# Tuning a nanobody against a sulfurtransferase

The starting design is a nanobody that rests all three CDR loops on a mostly helical surface of its target, a sulfurtransferase. Every structure and binding effect described here is computed rather than measured.

Target sequence: MNSDLFDKEGFLTNIENWTPELAEDIATQESITLTAEHWALIELARDYYQTFDISPEMRPLVKQVKLKLGDKKGKSLYLLTLFPGSPAKLISKIAGLPKPPNCI

Starting nanobody: ELQLVESGGGLVQAGGSLTVSCAASGFDFFLFIFGWSRQAPGKERELVAMIRLFGGTKYADTVEGRFTISRDNAKNTLYLQMNSLKPEDTAMYYCVAAPLSYNVTSADKFEYWGQGTQVTVSG

Predicted structure:
Amino acid sequence: MNSDLFDKEGFLTNIENWTPELAEDIATQESITLTAEHWALIELARDYYQTFDISPEMRPLVKQVKLKLGDKKGKSLYLLTLFPGSPAKLISKIAGLPKPPNCI
Amino acid sequence: ELQLVESGGGLVQAGGSLTVSCAASGFDFFLFIFGWSRQAPGKERELVAMIRLFGGTKYADTVEGRFTISRDNAKNTLYLQMNSLKPEDTAMYYCVAAPLSYNVTSADKFEYWGQGTQVTVSG
């Protein structure tokens, strides 16, 4: 993985450099194997960013998952199961988006 | 059971238009890439169009500008609008699907195939 592409926290510094292959590399470094369910959340986060010009925080993210992917998936536990720890942070990192606001 | 059922094929004159549709059942529609593949007699299968969850589309060079793929997530239905049809568009048209995690670049990367609907362009 090209370290010149990332900041000190592992976020892509130029979102235009993102590729699906890069997402797989970032996920591997986070010990996450990307399934179709992971990819749906990654694509949702990128769609959200294209619409609102901001990376989704946890609460807006859960709301968007509910609206776009359905009630069963629109739950914090669903996101935590797929992206343990900090789902909003991990999803944005893997999706090549900036770190969400108010995120440690 | 996962099923893809195409409809809307038929005979059409060159220069005309036709829409084919695909009903997808048993799929979690949000976890799949969908597309259309075609096979003309004596030819290899060709990926014509594909669509991702939020409308990211890709087309074969041979149909770009003339064909439009779309999906209706509420109805679990996929469409291919075909305009400016040519005799070389004559083929069996198949609805295809692959998990969203797949890197699909050609027809052979799609796991699920419908039985097809015939499109015949005369003149």

Numbering is sequential along each chain. In CDR1, Asp28 forms a salt bridge with target Lys73, while Phe30 and Leu31 add packing. In CDR2, Arg52 pairs with target Glu43, and Leu53 and Phe54 lie against the helices. CDR3 makes contact through Leu100 and Ser101.

## Round 1

Problem: Binder Ser101 rests against target Thr35. What does Ser101Asp do?

Solution: Predicted affinity is lower, so the starting design remains the running best. Asp101 loses that contact and sits near target Glu24, suggesting repulsion between like charges.

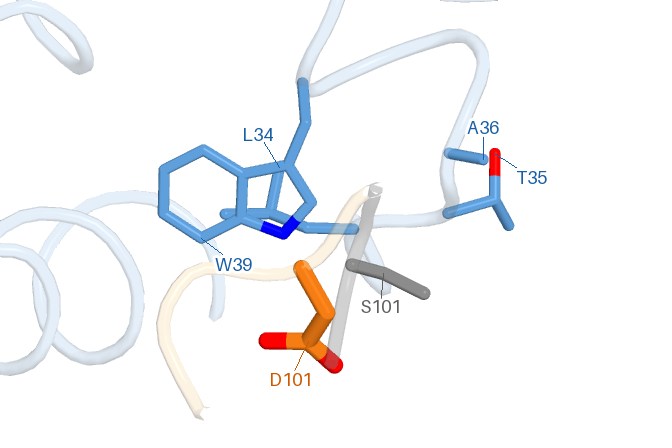
Ser101Asp, with the old side chain gray, the new one orange, and target Leu34, Thr35, Ala36 and Trp39 blue. Dashes in these pictures mark polar contacts in a single prediction; the discussion ignores those that don't recur across predictions.

## Round 2

Problem: Binder Gly56, in CDR2, makes no lasting target contact. How does Gly56Asp fare?

Solution: The substitution is predicted to stabilize the complex and is carried forward. Asp56 finds no steady partner either. Binder Phe30 gains contact with target Lys68, but the contacts offer no clear explanation.

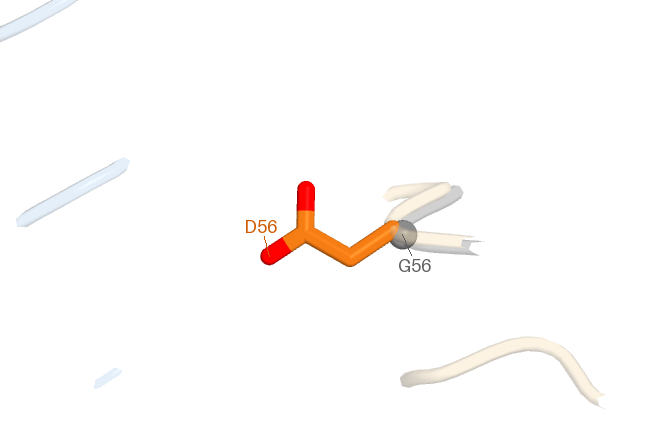
Gly56Asp, with no target residue near enough to draw.

## Round 3

Problem: Binder Ser101 still touches target Thr35. What does Ser101Asp do with Asp56 present?

Solution: It is far inferior to the running best by the score. Asp101 again approaches target Glu24, and the likely repulsion appears to outweigh added packing by binder Tyr102.

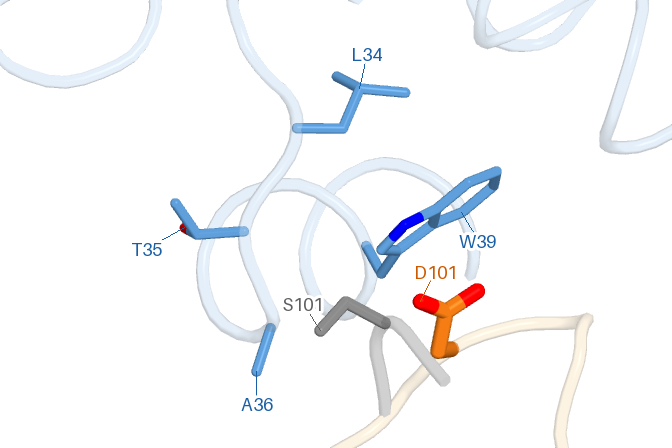
Ser101Asp beside target Leu34, Thr35, Ala36 and Trp39.

## Round 4

Problem: Binder Leu100 nestles among target Ala36, Trp39, Ala40 and Glu43. What follows from Leu100His?

Solution: Predicted affinity is much lower. Histidine keeps those contacts and hydrogen-bonds to target Glu43, yet its polar ring probably suits this largely nonpolar patch less well than leucine.

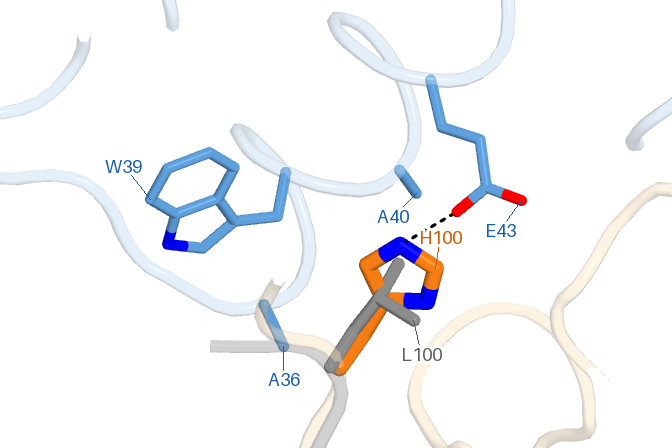
Leu100His among target Ala36, Trp39, Ala40 and Glu43.

## Round 5

Problem: In the running best, Leu53 leans on target Ala40. How does Leu53Val compare?

Solution: It is predicted to destabilize the complex greatly. Val53 touches target Glu43 instead, and binder Phe54 loses target Asp47. The shorter side chain may fill the site poorly.

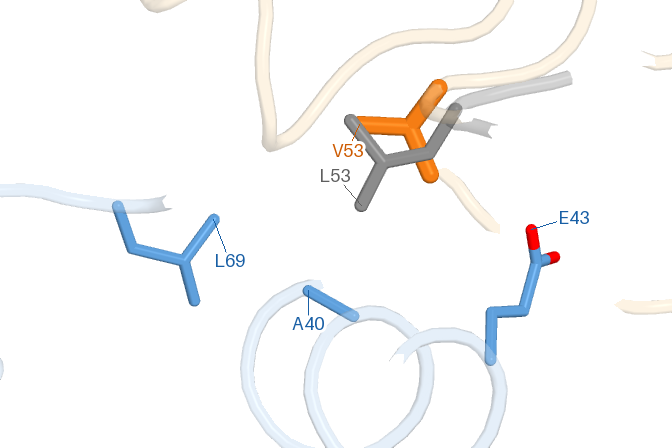
Leu53Val near target Ala40, Glu43 and Leu69.

## Round 6

Problem: What if Leu53Gln replaces the same leucine beside target Ala40 with an amide?

Solution: By the score, this design is far inferior. Gln53 also trades target Ala40 for Glu43, and binder Leu31 loses target Ala36. A polar group likely cannot reproduce leucine's hydrophobic fit.

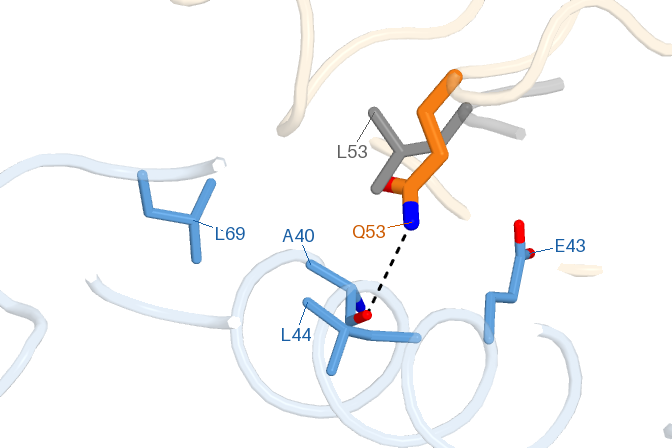
Leu53Gln near target Ala40, Glu43, Leu44 and Leu69.

## Round 7

Problem: Binder Phe54 spans target Glu43, Leu44, Asp47 and Lys68. What is the effect of Phe54Asn?

Solution: Much lower predicted affinity results. Of those partners, Asn54 retains only Asp47. The small amide probably cannot cover the leucine and the carbon stems of the charged residues as the ring does.

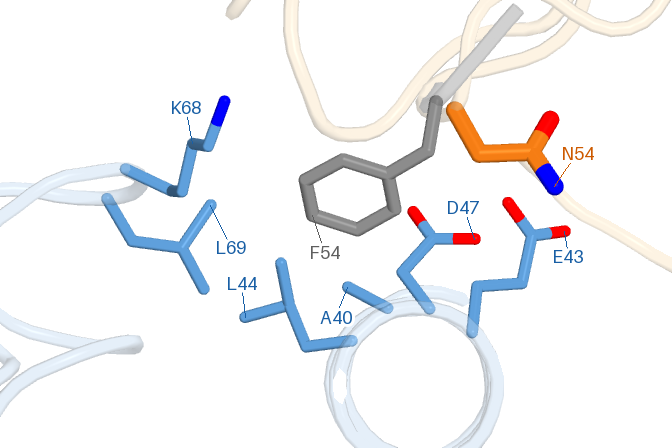
Phe54Asn with target Glu43, Leu44, Asp47 and Lys68.

## Round 8

Problem: Leu53Met exchanges the leucine touching target Ala40 for another hydrophobic residue. What happens?

Solution: The substitution is predicted to destabilize the complex strongly. Met53 still touches target Ala40, so the contacts explain little. Leucine's particular branched shape may matter as much as its hydrophobicity.

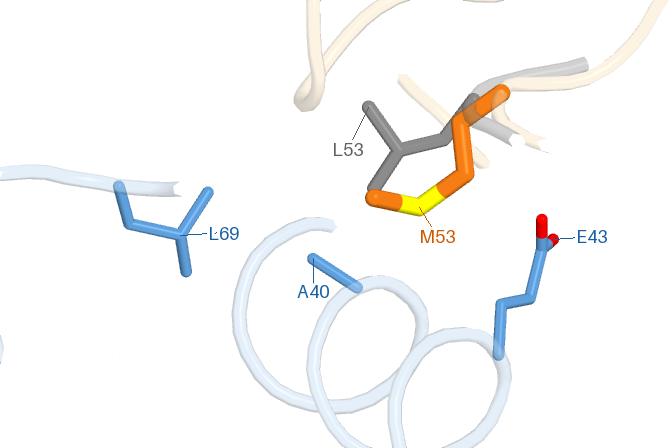
Leu53Met near target Ala40, Glu43 and Leu69.

## Round 9

Problem: Binder Phe30 contacts target Lys68 and Leu69, Phe54 covers target Glu43, Leu44, Asp47 and Lys68, and Asn103 in CDR3 grazes target Glu21. How does Phe30Tyr/Phe54Tyr/Asn103His fare?

Solution: The combination is far inferior by the score. Tyr30 loses target Lys68. Tyr54 loses target Asp47 but hydrogen-bonds to the backbone of target Ala40, and His103 meets target Pro20 and Glu21. The added hydroxyls may disturb packing, though no single substitution can be blamed.

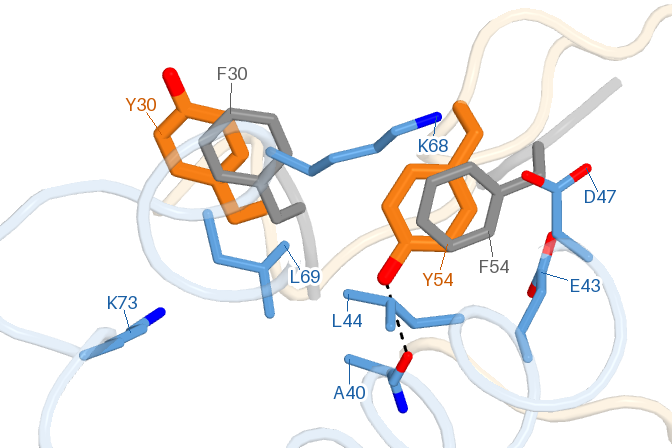
Phe30Tyr/Phe54Tyr with target Ala40, Asp47, Lys68 and Leu69.

## Round 10

Problem: Binder Phe30 lies against target Lys68 and Leu69. What does Phe30Val do alone?

Solution: Predicted affinity is higher, making this the running best. Val30 keeps only target Leu69, while binder Leu31 gains target Lys73 and binder Tyr102 gains target Pro20 and Glu21. A smaller side chain may let the loops settle more snugly.

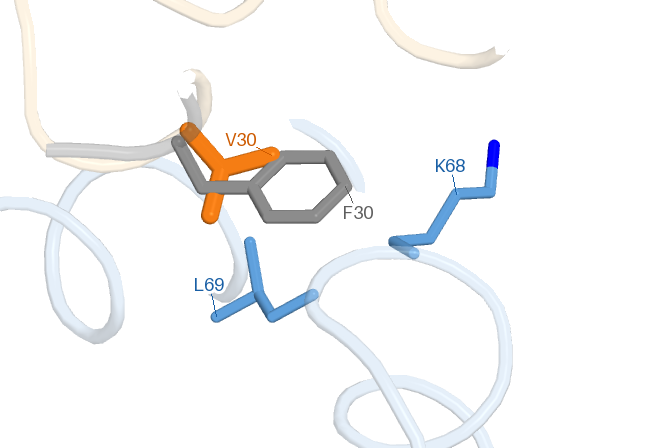
Phe30Val beside target Lys68 and Leu69.

## Round 11

Problem: In CDR3, Pro99 brushes target Ala36, Leu100 contacts target Ala36, Trp39 and Ala40, and Tyr102 covers target Pro20, Glu21, Glu24 and Trp39. What comes of Pro99Leu/Leu100Phe/Tyr102His?

Solution: Together they are predicted to destabilize the complex severely. Leu99 rests on target Ala36, but Phe100 keeps only target Trp39 and His102 has no stable partner. Lost CDR3 packing is a plausible cause, with each substitution's share unknown.

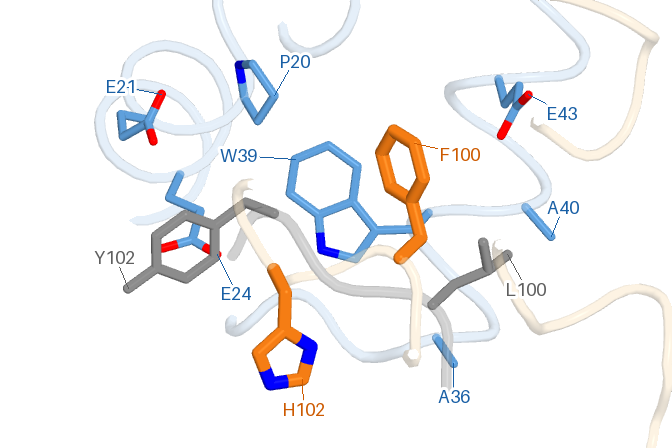
Leu100Phe/Tyr102His with target Pro20, Glu21, Glu24, Ala36, Trp39 and Ala40.

## Round 12

Problem: Binder Phe54, Leu100 and Tyr102 cover the patches around target Leu44, Ala36 and Pro20, respectively. How does Phe54Glu/Leu100Ser/Tyr102Phe compare?

Solution: Its predicted affinity is far lower. The modelled placement is too uncertain to assign contacts. Removing two hydrophobic side chains while bringing an acid toward target Glu43 and Asp47 could account for this.

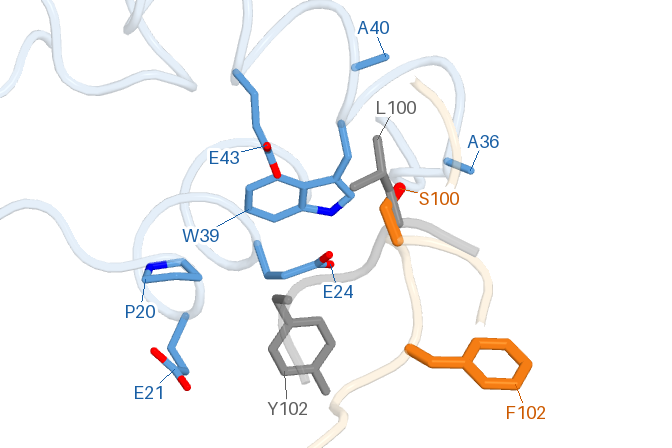
Leu100Ser/Tyr102Phe overlaid on the earlier pose, near target Pro20, Ala36 and Trp39.

## Round 13

Problem: Binder Arg52 forms a salt bridge with target Glu43, Phe54 covers the patch around target Leu44, and Ser101 now skims target Trp39. What does Arg52Lys/Phe54Tyr/Ser101Arg do?

Solution: The variant is far inferior by the score. No reliable binding arrangement emerges, so contacts cannot explain why. Phe54Tyr also appears in round 9, but is never tested alone.

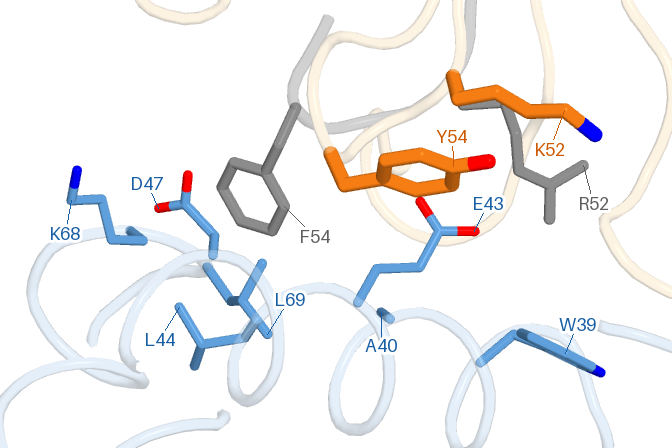
Arg52Lys/Phe54Tyr overlaid on the earlier pose, near target Glu43, Leu44 and Asp47.

## Round 14

Problem: Binder Gly55 in CDR2 and Val104 in CDR3 lack steady contacts, and Ser101 only grazes target Trp39. What follows from Gly55Arg/Ser101Leu/Val104Ile?

Solution: This design is superior by the score and becomes the running best. Arg55 forms a salt bridge with target Asp47 and a hydrogen bond with target Thr51. Leu101 lies against target Thr35, while Ile104 remains unengaged. Charge pairing and added packing may both help, but their effects are not separated.

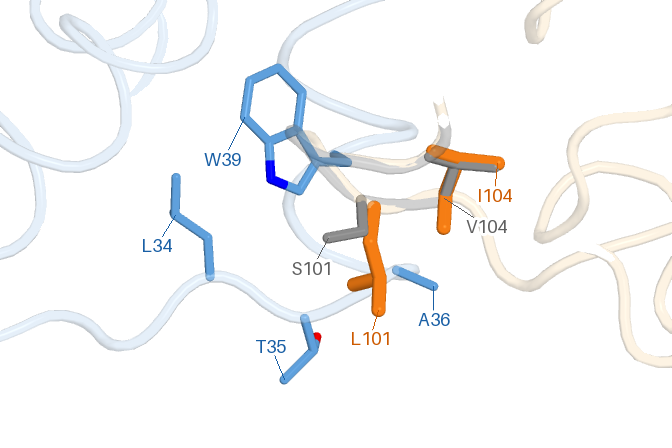
Ser101Leu/Val104Ile with target Leu34, Thr35, Ala36 and Trp39.

## Round 15

Problem: Binder Leu53 now touches target Ala40, Glu43 and Leu69, with a backbone hydrogen bond to that glutamate. How does Leu53Lys fare?

Solution: Predicted affinity is much lower, and the nanobody cannot be placed with confidence. Despite the nearby acid, burying a charge in leucine's place is probably costly.

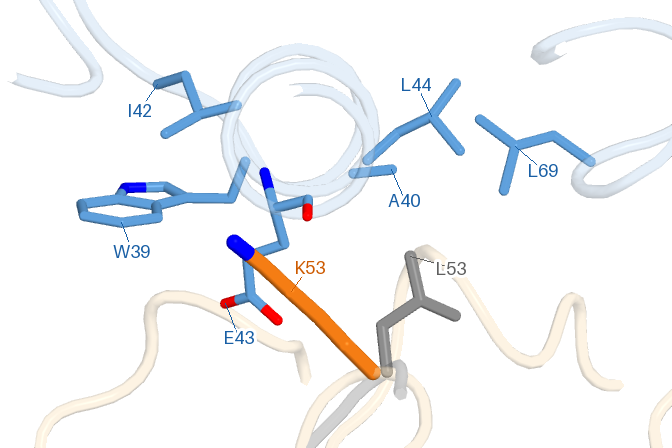
Leu53Lys overlaid on the earlier pose, near target Ala40, Glu43 and Leu69.

## Round 16

Problem: Binder Leu100 sits against target Ala36, Trp39, Ala40 and Glu43. What is the effect of Leu100Asn?

Solution: It is predicted to destabilize the complex greatly. Asn100 hydrogen-bonds to target Glu43 but packs only against target Ala36. As with histidine, a polar bond seems a poor trade for leucine's nonpolar fit.

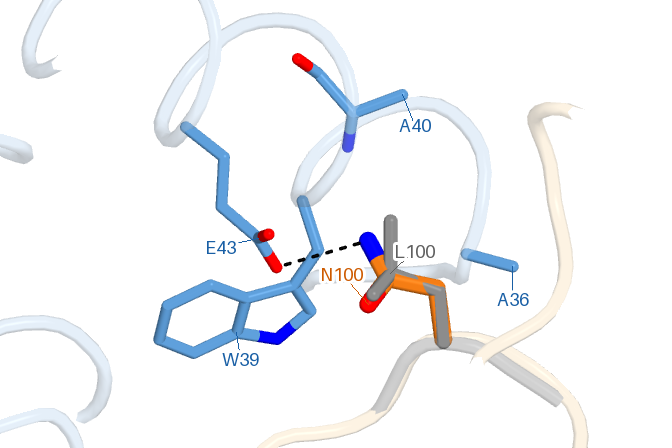
Leu100Asn among target Ala36, Trp39, Ala40 and Glu43.

## The final design and what the target wants

The best design comes from round 14 and carries Phe30Val/Gly55Arg/Gly56Asp/Ser101Leu/Val104Ile. Its predicted affinity is far higher than the starting design's, and its interface is modelled with confidence.

Final nanobody: ELQLVESGGGLVQAGGSLTVSCAASGFDFVLFIFGWSRQAPGKERELVAMIRLFRDTKYADTVEGRFTISRDNAKNTLYLQMNSLKPEDTAMYYCVAAPLLYNITSADKFEYWGQGTQVTVSG

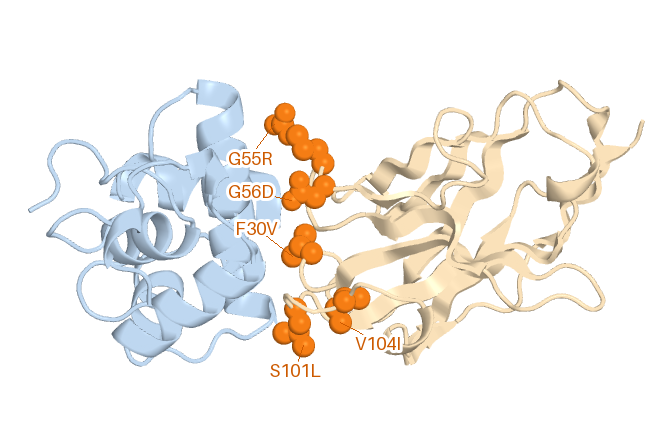
The final complex, with the target pale blue, the binder pale orange and the substituted side chains as orange spheres.

The predictions favor a hydrophobic core of binder Leu53, Phe54 and Leu100 over the helix bearing target Ala36, Trp39, Ala40 and Leu44, with binder Tyr102 extending the packing toward target Pro20. Around this core, the favored design pairs opposite charges: binder Asp28, Arg52 and Arg55 with target Lys73, Glu43 and Asp47, respectively.

The predictions also favor a compact valine at binder position 30 and, for unclear reasons, aspartate at 56. Arg55, Leu101 and Ile104 are supported only as a group. They argue against aspartate at 101 near target Glu24, and against polar replacements in the core, even those that add a hydrogen bond. At position 53, even the hydrophobic valine and methionine fall far behind leucine in predicted affinity.